# Side-chain swaps in a nanobody designed against ribonuclease P protein component 1

The target is archaeal ribonuclease P protein component 1.

Target sequence: MTADILRHELIGLEIEVVTSPNSSLVGIKGKIIDETRNTLRIQGRGKVLTIMKNAIVFRASIGGRIVEIDGSSIMGRPEDRIKK

Starting nanobody, numbered sequentially along the chain: QVQLVESGGGLVQAGGSLRLSCVVSGSIDGSYMLGWYRQAPGKQRELVAAIYSTGQTDYVDSVKGRFTISKDNAKKTVYLQMNSLKPEDTADYFCNLEILDDTAPDVWGQGTQVTVSS

This is the structural model for those sequences.
């Protein structure tokens, strides 16, 4: 699961931003509904937010475990990441 | 309501520089992110740089060290200084305002074209 996070489809995960150099992002919660090369699109409370992957460390539940993911480790197109 | 108008695009040779401006009209309440996106022909629009209401900034790796986003609150203007331009930076550049509360819609500008020739 840990090495597998880089190969895991992120869409559908419920997440919370736990660390960011940009304090306005800390505490944002929602479901990942889309992923691009450099961004995640997060469905929050009534709107979709676009957040740079490398701007956050976020918490997600994967396989019944809570993991922290450094968004910089998932930069790049999801299809390229998942193939590896 | 809030409107965004971009300017400063043009044709420039590789290695050159451009400064894009995004003038914000209207009032912004609350926390926000103002981002520069780019879209090359046939590609998805991508966020490349962001500045937050706090003044903090973020960049994607491909532009770090070359692009600088900044804001002038008195002029209600956000800038993107683009140095060491490469042909792969060729795109339409858009500014976007994302209000970080749950109810406010995003605002987009109309875009400004940047063409970098080799």
């Amino acid at each position: 699961m840990t090495a597998d996070i880089l190969r895991h489809e992120l869409i559908g995960l419920e997440i919370e931003v736990v660390t960011s150099p940009n304090s306005s992002l800390v505490g944002i919660k929602g479901k990942i509904i889309d992923e691009t090369r450099n961004t995640l699109r997060i469905q929050g409370r009534g709107k979709v937010l676009t957040i740079m992957k490398n701007a956050i460390v976020f918490r997600a539940s994967i396989g019944g475990r809570i993991v922290e993911i450094d968004g910089s480790s998932i930069m790049g197109r999801p299809e390229d990441r998942i193939k590896k | 309501q809030v409107q965004l108008v971009e300017s400063g695009g043009g044709l420039v040779q590789a290695g050159g520089s451009l400064r894009l401006s995004c003038v914000v009209s209207g009032s912004i309440d609350g926390s926000y992110m103002l981002g520069w996106y780019r879209q090359a022909p046939g590609k998805q629009r991508e966020l490349v740089a962001a500045i937050y209401s706090t003044g903090q900034t973020d960049y994607v790796d491909s532009v770090k060290g070359r692009f600088t986003i900044s804001k002038d609150n008195a002029k209600k203007t956000v800038y993107l200084q683009m140095n060491s331009l490469k042909p792969e930076d060729t795109a339409d550049y858009f500014c976007n305002l994302e209000i970080l509360d749950d109810t406010a819609p995003d605002v987009w500008g109309q875009g400004t074209q940047v063409t970098v020739s080799s």

All structures and binding outcomes described here come from computational prediction, and none has been measured.

## Design 1: Y52F and L100K

The first design combines Y52F in the binder's CDR2 with L100K in CDR3. In the parent sequence, meaning the best design so far, Y52 rests against target N22 and L25, and L100 against target S24. The pair is predicted to be harmful and is discarded. The nanobody can no longer be placed reliably on the target. Removing the tyrosine hydroxyl or putting a charge in place of leucine could be responsible, but the effects cannot be separated.

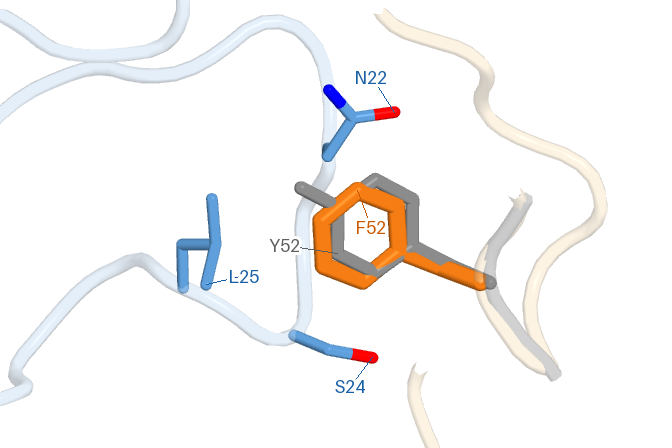
Y52F laid onto the parent's pose near target N22, S24 and L25, with the old side chain in gray, the new one in orange and target residues in blue. Here and below, any dashes link polar atoms that lie close in one sampled model; some don't hold up in repeat predictions, and the text doesn't count them.

## Design 2: D102I

Binder D102, in CDR3, only grazes target R45 and K47. Swapping it for isoleucine is predicted to be harmful, so aspartate stays. The variant has no dependable binding geometry. A negative charge near these basic residues probably contributes even without close contact, and a hydrocarbon side chain cannot supply that attraction.

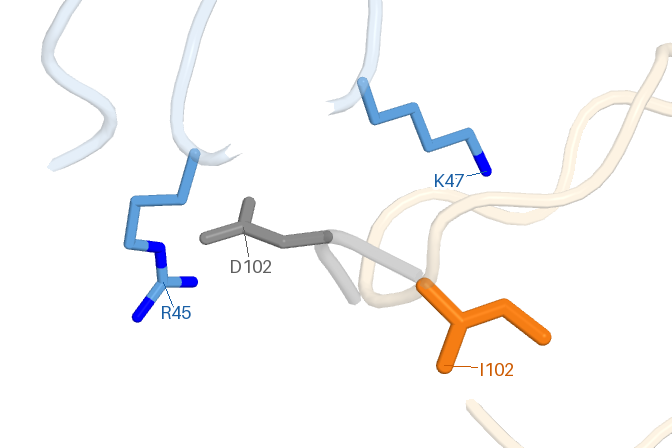
D102I with target R45 and K47.

## Design 3: S31K

In CDR1, S31K replaces a serine that brushes target S24. The prediction is that this swap is helpful, and it enters the parent sequence. Lysine makes the same marginal contact with S24, so the contacts do not explain the gain.

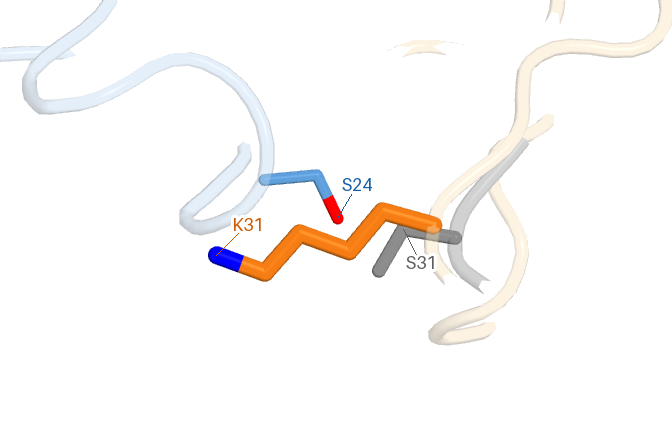
S31K beside target S24.

## Design 4: D58G

D58G removes a CDR2 side chain that hydrogen-bonds to target N22 and lies against M52 and A55. It is predicted to be severely harmful and is dropped. No convincing complex emerges. Glycine offers no side chain for packing and makes the backbone more flexible, either of which might unsettle this part of the interface.

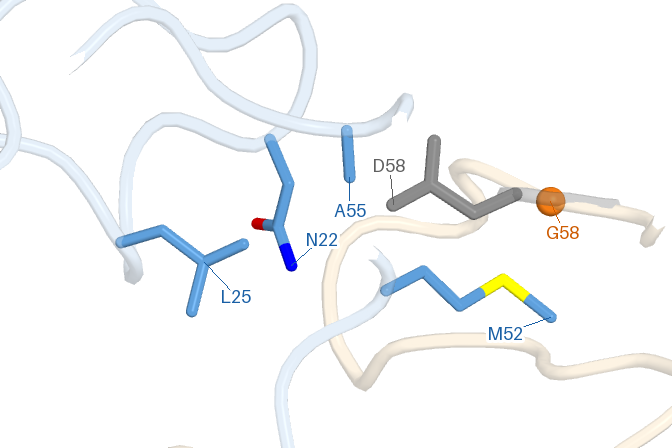
D58G among target N22, L25, M52 and A55.

## Design 5: E98P

Binder E98, in CDR3, lies against L49 and T50 on a target strand and hydrogen-bonds to the T50 backbone. Proline here is predicted to be very harmful, and the parent sequence stands. The modelled placement becomes unreliable. Proline has a short reach, lacks an amide hydrogen and restricts the backbone, so it may distort the loop where it meets the strand.

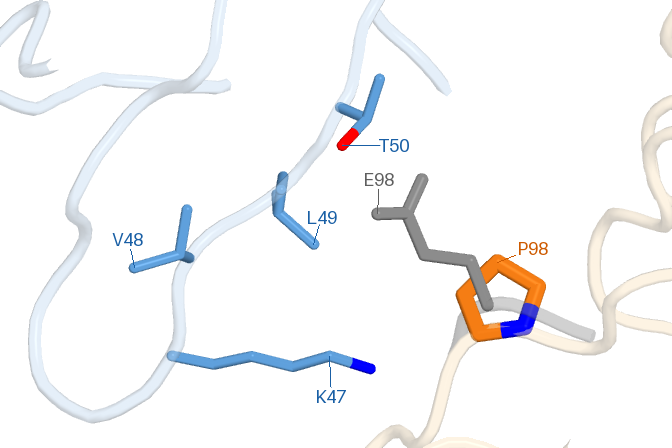
E98P laid onto the parent's pose beside target K47, V48, L49 and T50.

## Design 6: L100M

L100M alters a CDR3 leucine that now only skims target S24, L25 and L49. The swap is predicted to be harmless but brings no advantage, so leucine is retained. Methionine sits more closely against S24 and L49, and binder Y52 also reaches S24, but the backbone hydrogen bond from binder I99 to target K47 disappears. The gains and the loss may cancel.

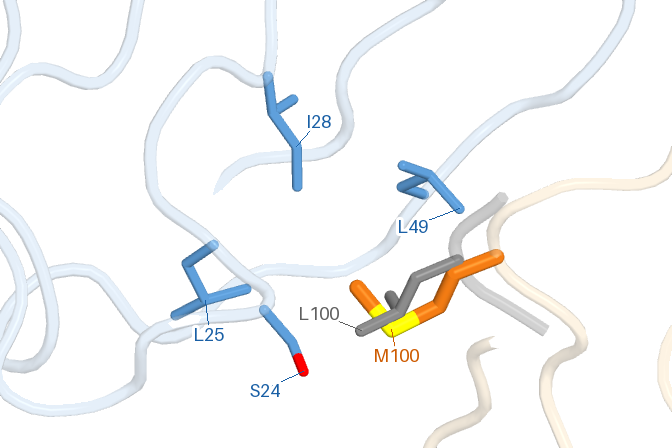
L100M with target S24, L25, I28 and L49.

## Design 7: D58S

Serine is next at binder position 58, where aspartate bonds to target N22 and contacts M52 and A55. Predicted to be harmless, with essentially no change, D58S is not adopted. Serine keeps only the contact with M52. The charge and the N22 bond therefore seem dispensable, and the damage from glycine more likely reflects having no side chain at all.

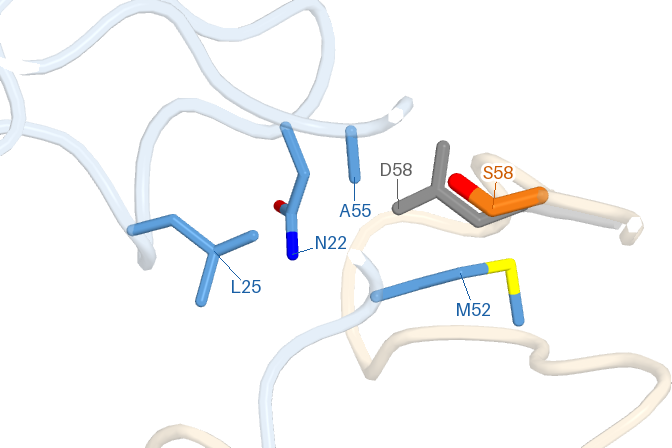
D58S among target N22, L25, M52 and A55.

## Design 8: K31V and I99V

This design places valine at binder K31, which lightly touches target S24, and at I99 in CDR3, whose backbone hydrogen-bonds to target K47. Together the swaps are predicted to be severely harmful, and neither is kept. The complex has no trustworthy arrangement. Giving up the favorable lysine may be part of the cause, although shortening I99 could also matter.

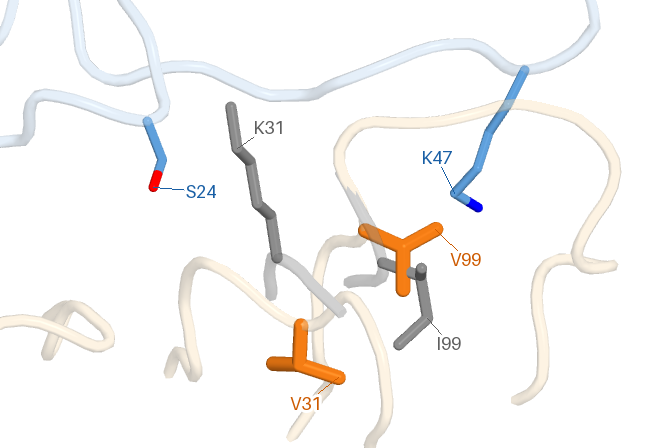
K31V and I99V with target S24 and K47.

## Design 9: E98M

E98M exchanges the binder glutamate that contacts target L49 and T50 and bonds to the T50 backbone. Methionine is predicted to be helpful and joins K31 in the parent sequence. It preserves the packing against both residues, though the hydrogen bond is gone. A long, flexible, nonpolar side chain probably suits L49 better than a carboxylate, which is costly to strip of water, and unlike proline it leaves the backbone unconstrained.

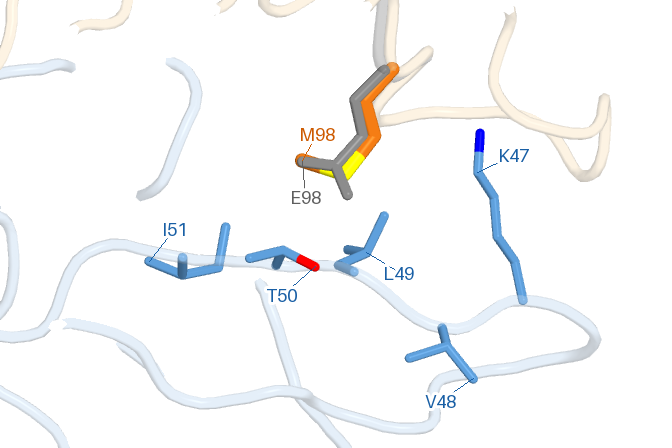
E98M along target K47, V48, L49, T50 and I51.

## Design 10: A104G and D106N

Both swaps affect CDR3 residues that engage target K47, A104 through a backbone hydrogen bond and D106 through a salt bridge. The combination is predicted to be highly harmful and is set aside. G104 retains the backbone bond, but N106 loses the salt bridge and merely brushes target V48. Binder D58 also loses contact with target A55. The missing charge is a plausible cause, though added flexibility from glycine cannot be excluded.

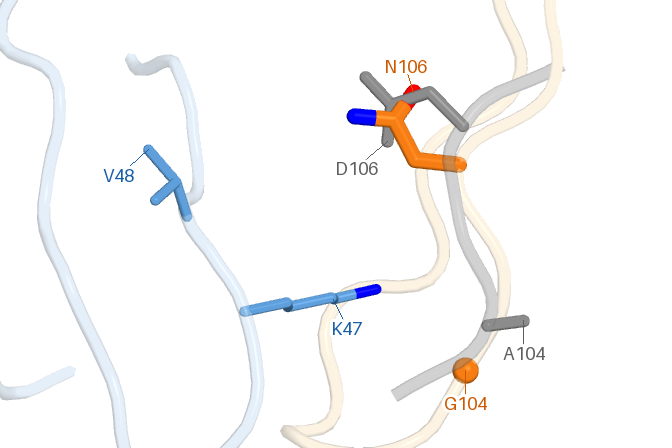
A104G and D106N near target K47 and V48.

## Design 11: M33Q and D58N

M33Q changes a CDR1 methionine in slight contact with target T50, while D58N neutralizes the aspartate that bonds to target N22 and lies against M52 and A55. This pair is predicted to be helpful, and both swaps are carried forward. Q33 hydrogen-bonds to the T50 backbone. N58 keeps the packing on M52 and A55 but bonds to target N54 instead of N22, and the salt bridge to target K47 passes from binder D106 to D102. Amides can both donate and accept hydrogen bonds, which may suit these polar sites, but neither swap can be credited alone.

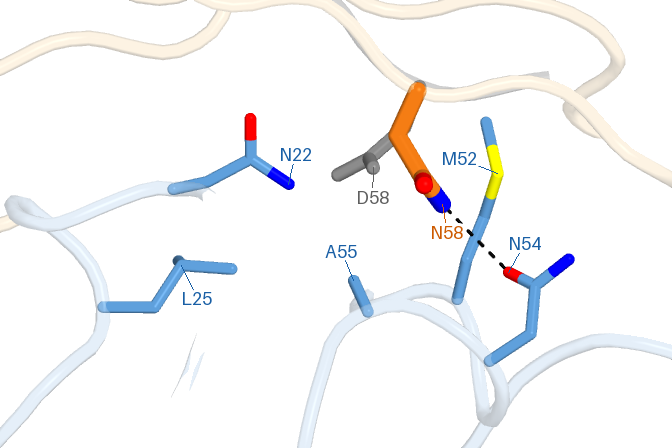
D58N among target N22, L25, M52, N54 and A55.

## Design 12: A104W

A104W puts a large aromatic ring on a CDR3 residue that meets target K47 through its backbone. The predicted effect is neutral, a harmless swap that is not retained. The backbone bond persists, and the K47 salt bridge returns from binder D102 to D106. The ring finds no target partner, which probably explains why its bulk matters so little.

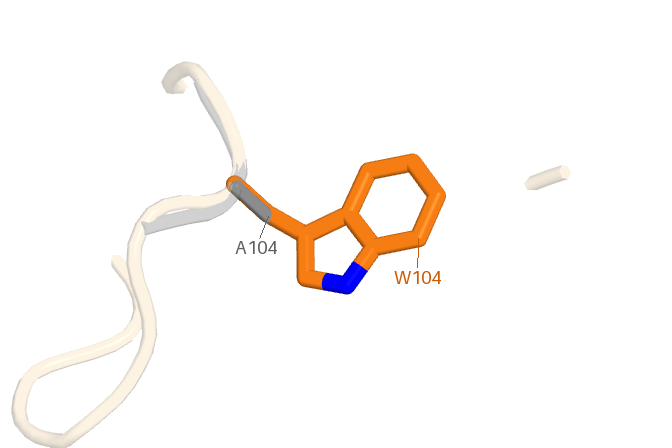
A104W, with no target residue close enough to be drawn.

## Design 13: A50P

Binder A50, in CDR2, makes only glancing contact with target M52. A50P is predicted to be severely harmful, and alanine remains. Proline lies more closely against M52, and binder D106 regains its salt bridge to target K47. However, binder Q56 loses its hydrogen bonds to the backbone of target P21 and S23, and N58 loses contact with target A55. Proline may shift CDR2 enough to outweigh the local gain.

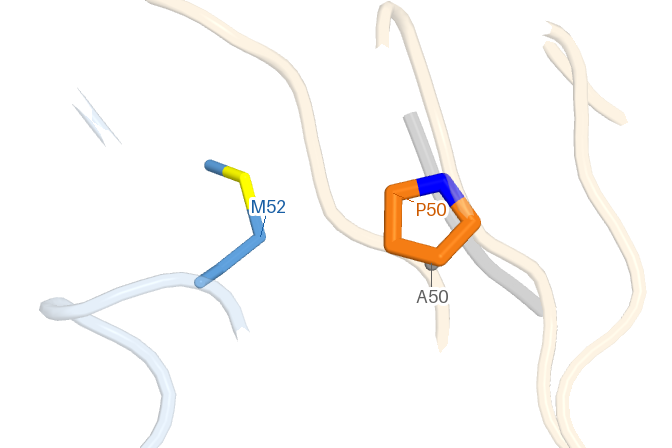
A50P beside target M52.

## Design 14: Y52R

Arginine replaces the binder tyrosine that rests on target N22 and L25. The prediction for Y52R is very harmful, leaving the parent sequence unchanged. No well-defined complex is obtained. A flexible, charged side chain is probably a poor substitute for a flat ring against the nonpolar L25.

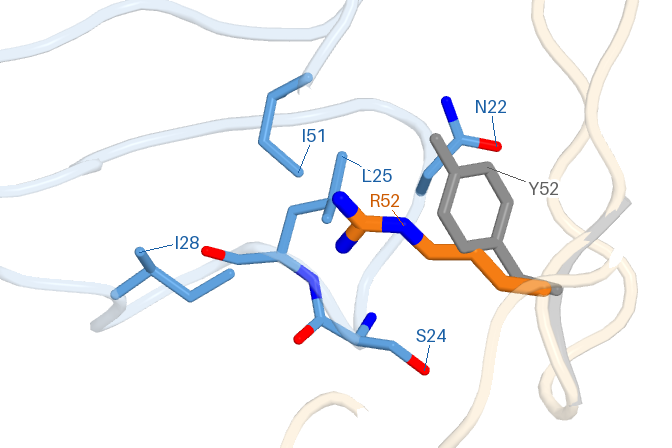
Y52R laid onto the parent's pose near target N22, S24, L25, I28 and I51.

## Design 15: Y52L and I99P

Here binder Y52, which contacts target N22 and L25, becomes leucine, and I99, whose backbone bonds to target K47, becomes proline. These swaps are jointly predicted to be severely harmful and are discarded. The nanobody's position is again uncertain. Leucine lacks the aromatic face and hydroxyl of tyrosine, while proline may disrupt the backbone geometry at K47, and either could suffice.

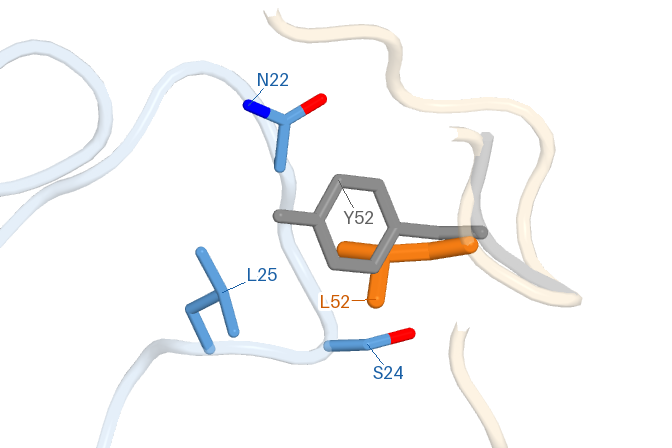
Y52L laid onto the parent's pose near target N22, S24 and L25.

## Design 16: I99Y

I99Y on its own enlarges the CDR3 residue whose backbone bonds to target K47. It is predicted to be highly harmful, so isoleucine is kept. The nanobody adopts a different pose, in which Y99 has no persistent contact with the target. Although I99 meets the target through its backbone, its side chain may help to hold CDR3 in shape.

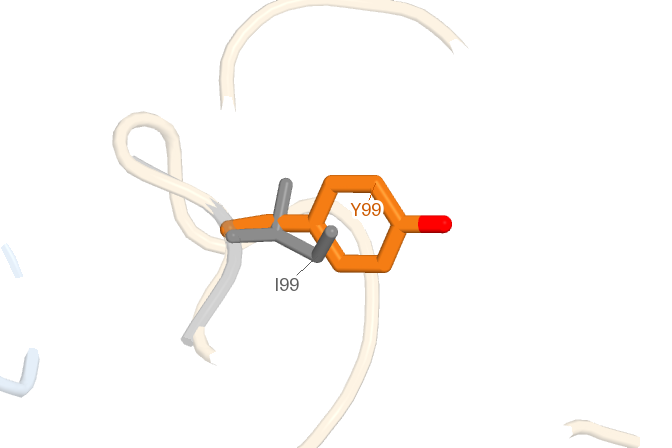
I99Y, with the old binder laid onto the new pose and no target residue close enough to be drawn.

## Design 17: K31S

K31S restores the original CDR1 serine in place of a lysine that now lies against target S24. The reversal is predicted to be severely harmful, and lysine stays. Serine makes no lasting target contact. Binder Q56 also loses its bonds to the backbone of target P21 and S23, and N58 its bond to target N54. The longer lysine may help to seat CDR2 by reaching S24, consistent with its earlier benefit.

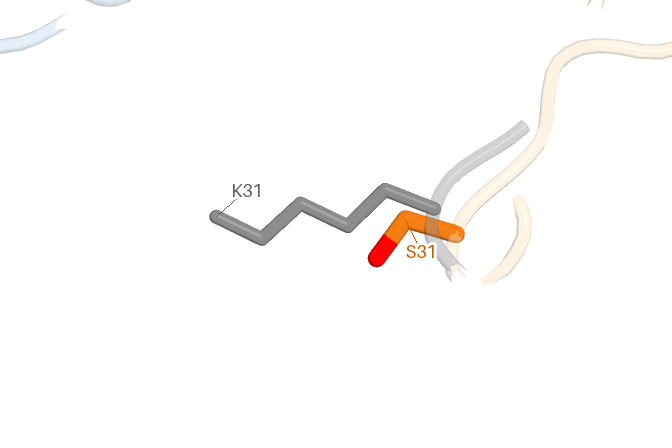
K31S, with the old binder laid onto the new pose and no target residue close enough to be drawn.

## The design carrying S31K, M33Q, D58N and E98M

Design 11 is the best overall. It is predicted to be a large improvement on the starting nanobody, and its interface is modelled with confidence.

Final sequence: QVQLVESGGGLVQAGGSLRLSCVVSGSIDGKYQLGWYRQAPGKQRELVAAIYSTGQTNYVDSVKGRFTISKDNAKKTVYLQMNSLKPEDTADYFCNLMILDDTAPDVWGQGTQVTVSS

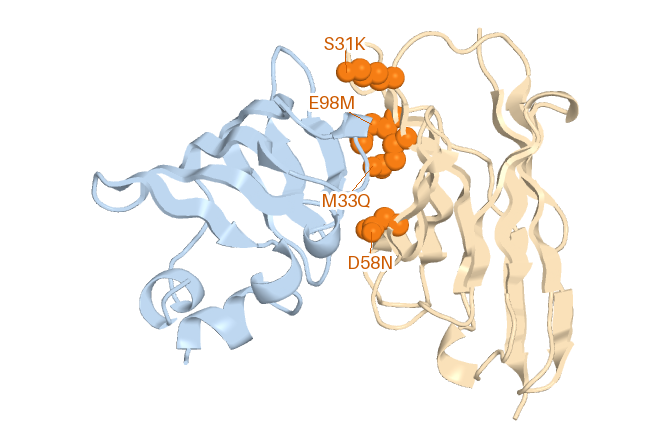
The whole final complex, with the target in pale blue, the binder in pale orange and side chains that differ from the start as orange spheres.

## What the predictions favor against this target

Around target P21 to L25, where a loop enters a helix, the predictions favor binder Y52 against N22 and L25, Q56 bonding to P21 and S23, and the long K31 reaching S24. Every design that replaces Y52 fares worse, although only arginine is tested alone. Binder position 100 accepts either leucine or methionine beside this helix.

Along the target strand from L49 to M52, they favor a flexible nonpolar side chain at binder position 98, with framework L47 and V60 covering target M52. Position 58 appears to need a side chain but no charge. The best design has asparagine there, bonding to target N54, together with Q33 bonding to the T50 backbone.

Target K47 is best met by backbone hydrogen bonds from binder I99 and A104 and by nearby acidic residues. D102 and D106 take turns forming the salt bridge, and designs lacking either fare worse, though D106 is never changed alone. Position 104 tolerates bulk without gaining from it.

The predictions argue against proline at binder position 50 or 98, glycine at 58, arginine at 52, tyrosine at 99, isoleucine at 102 and serine at 31. Closer packing at one site is not expected to help when it comes at the cost of hydrogen bonds elsewhere in the interface.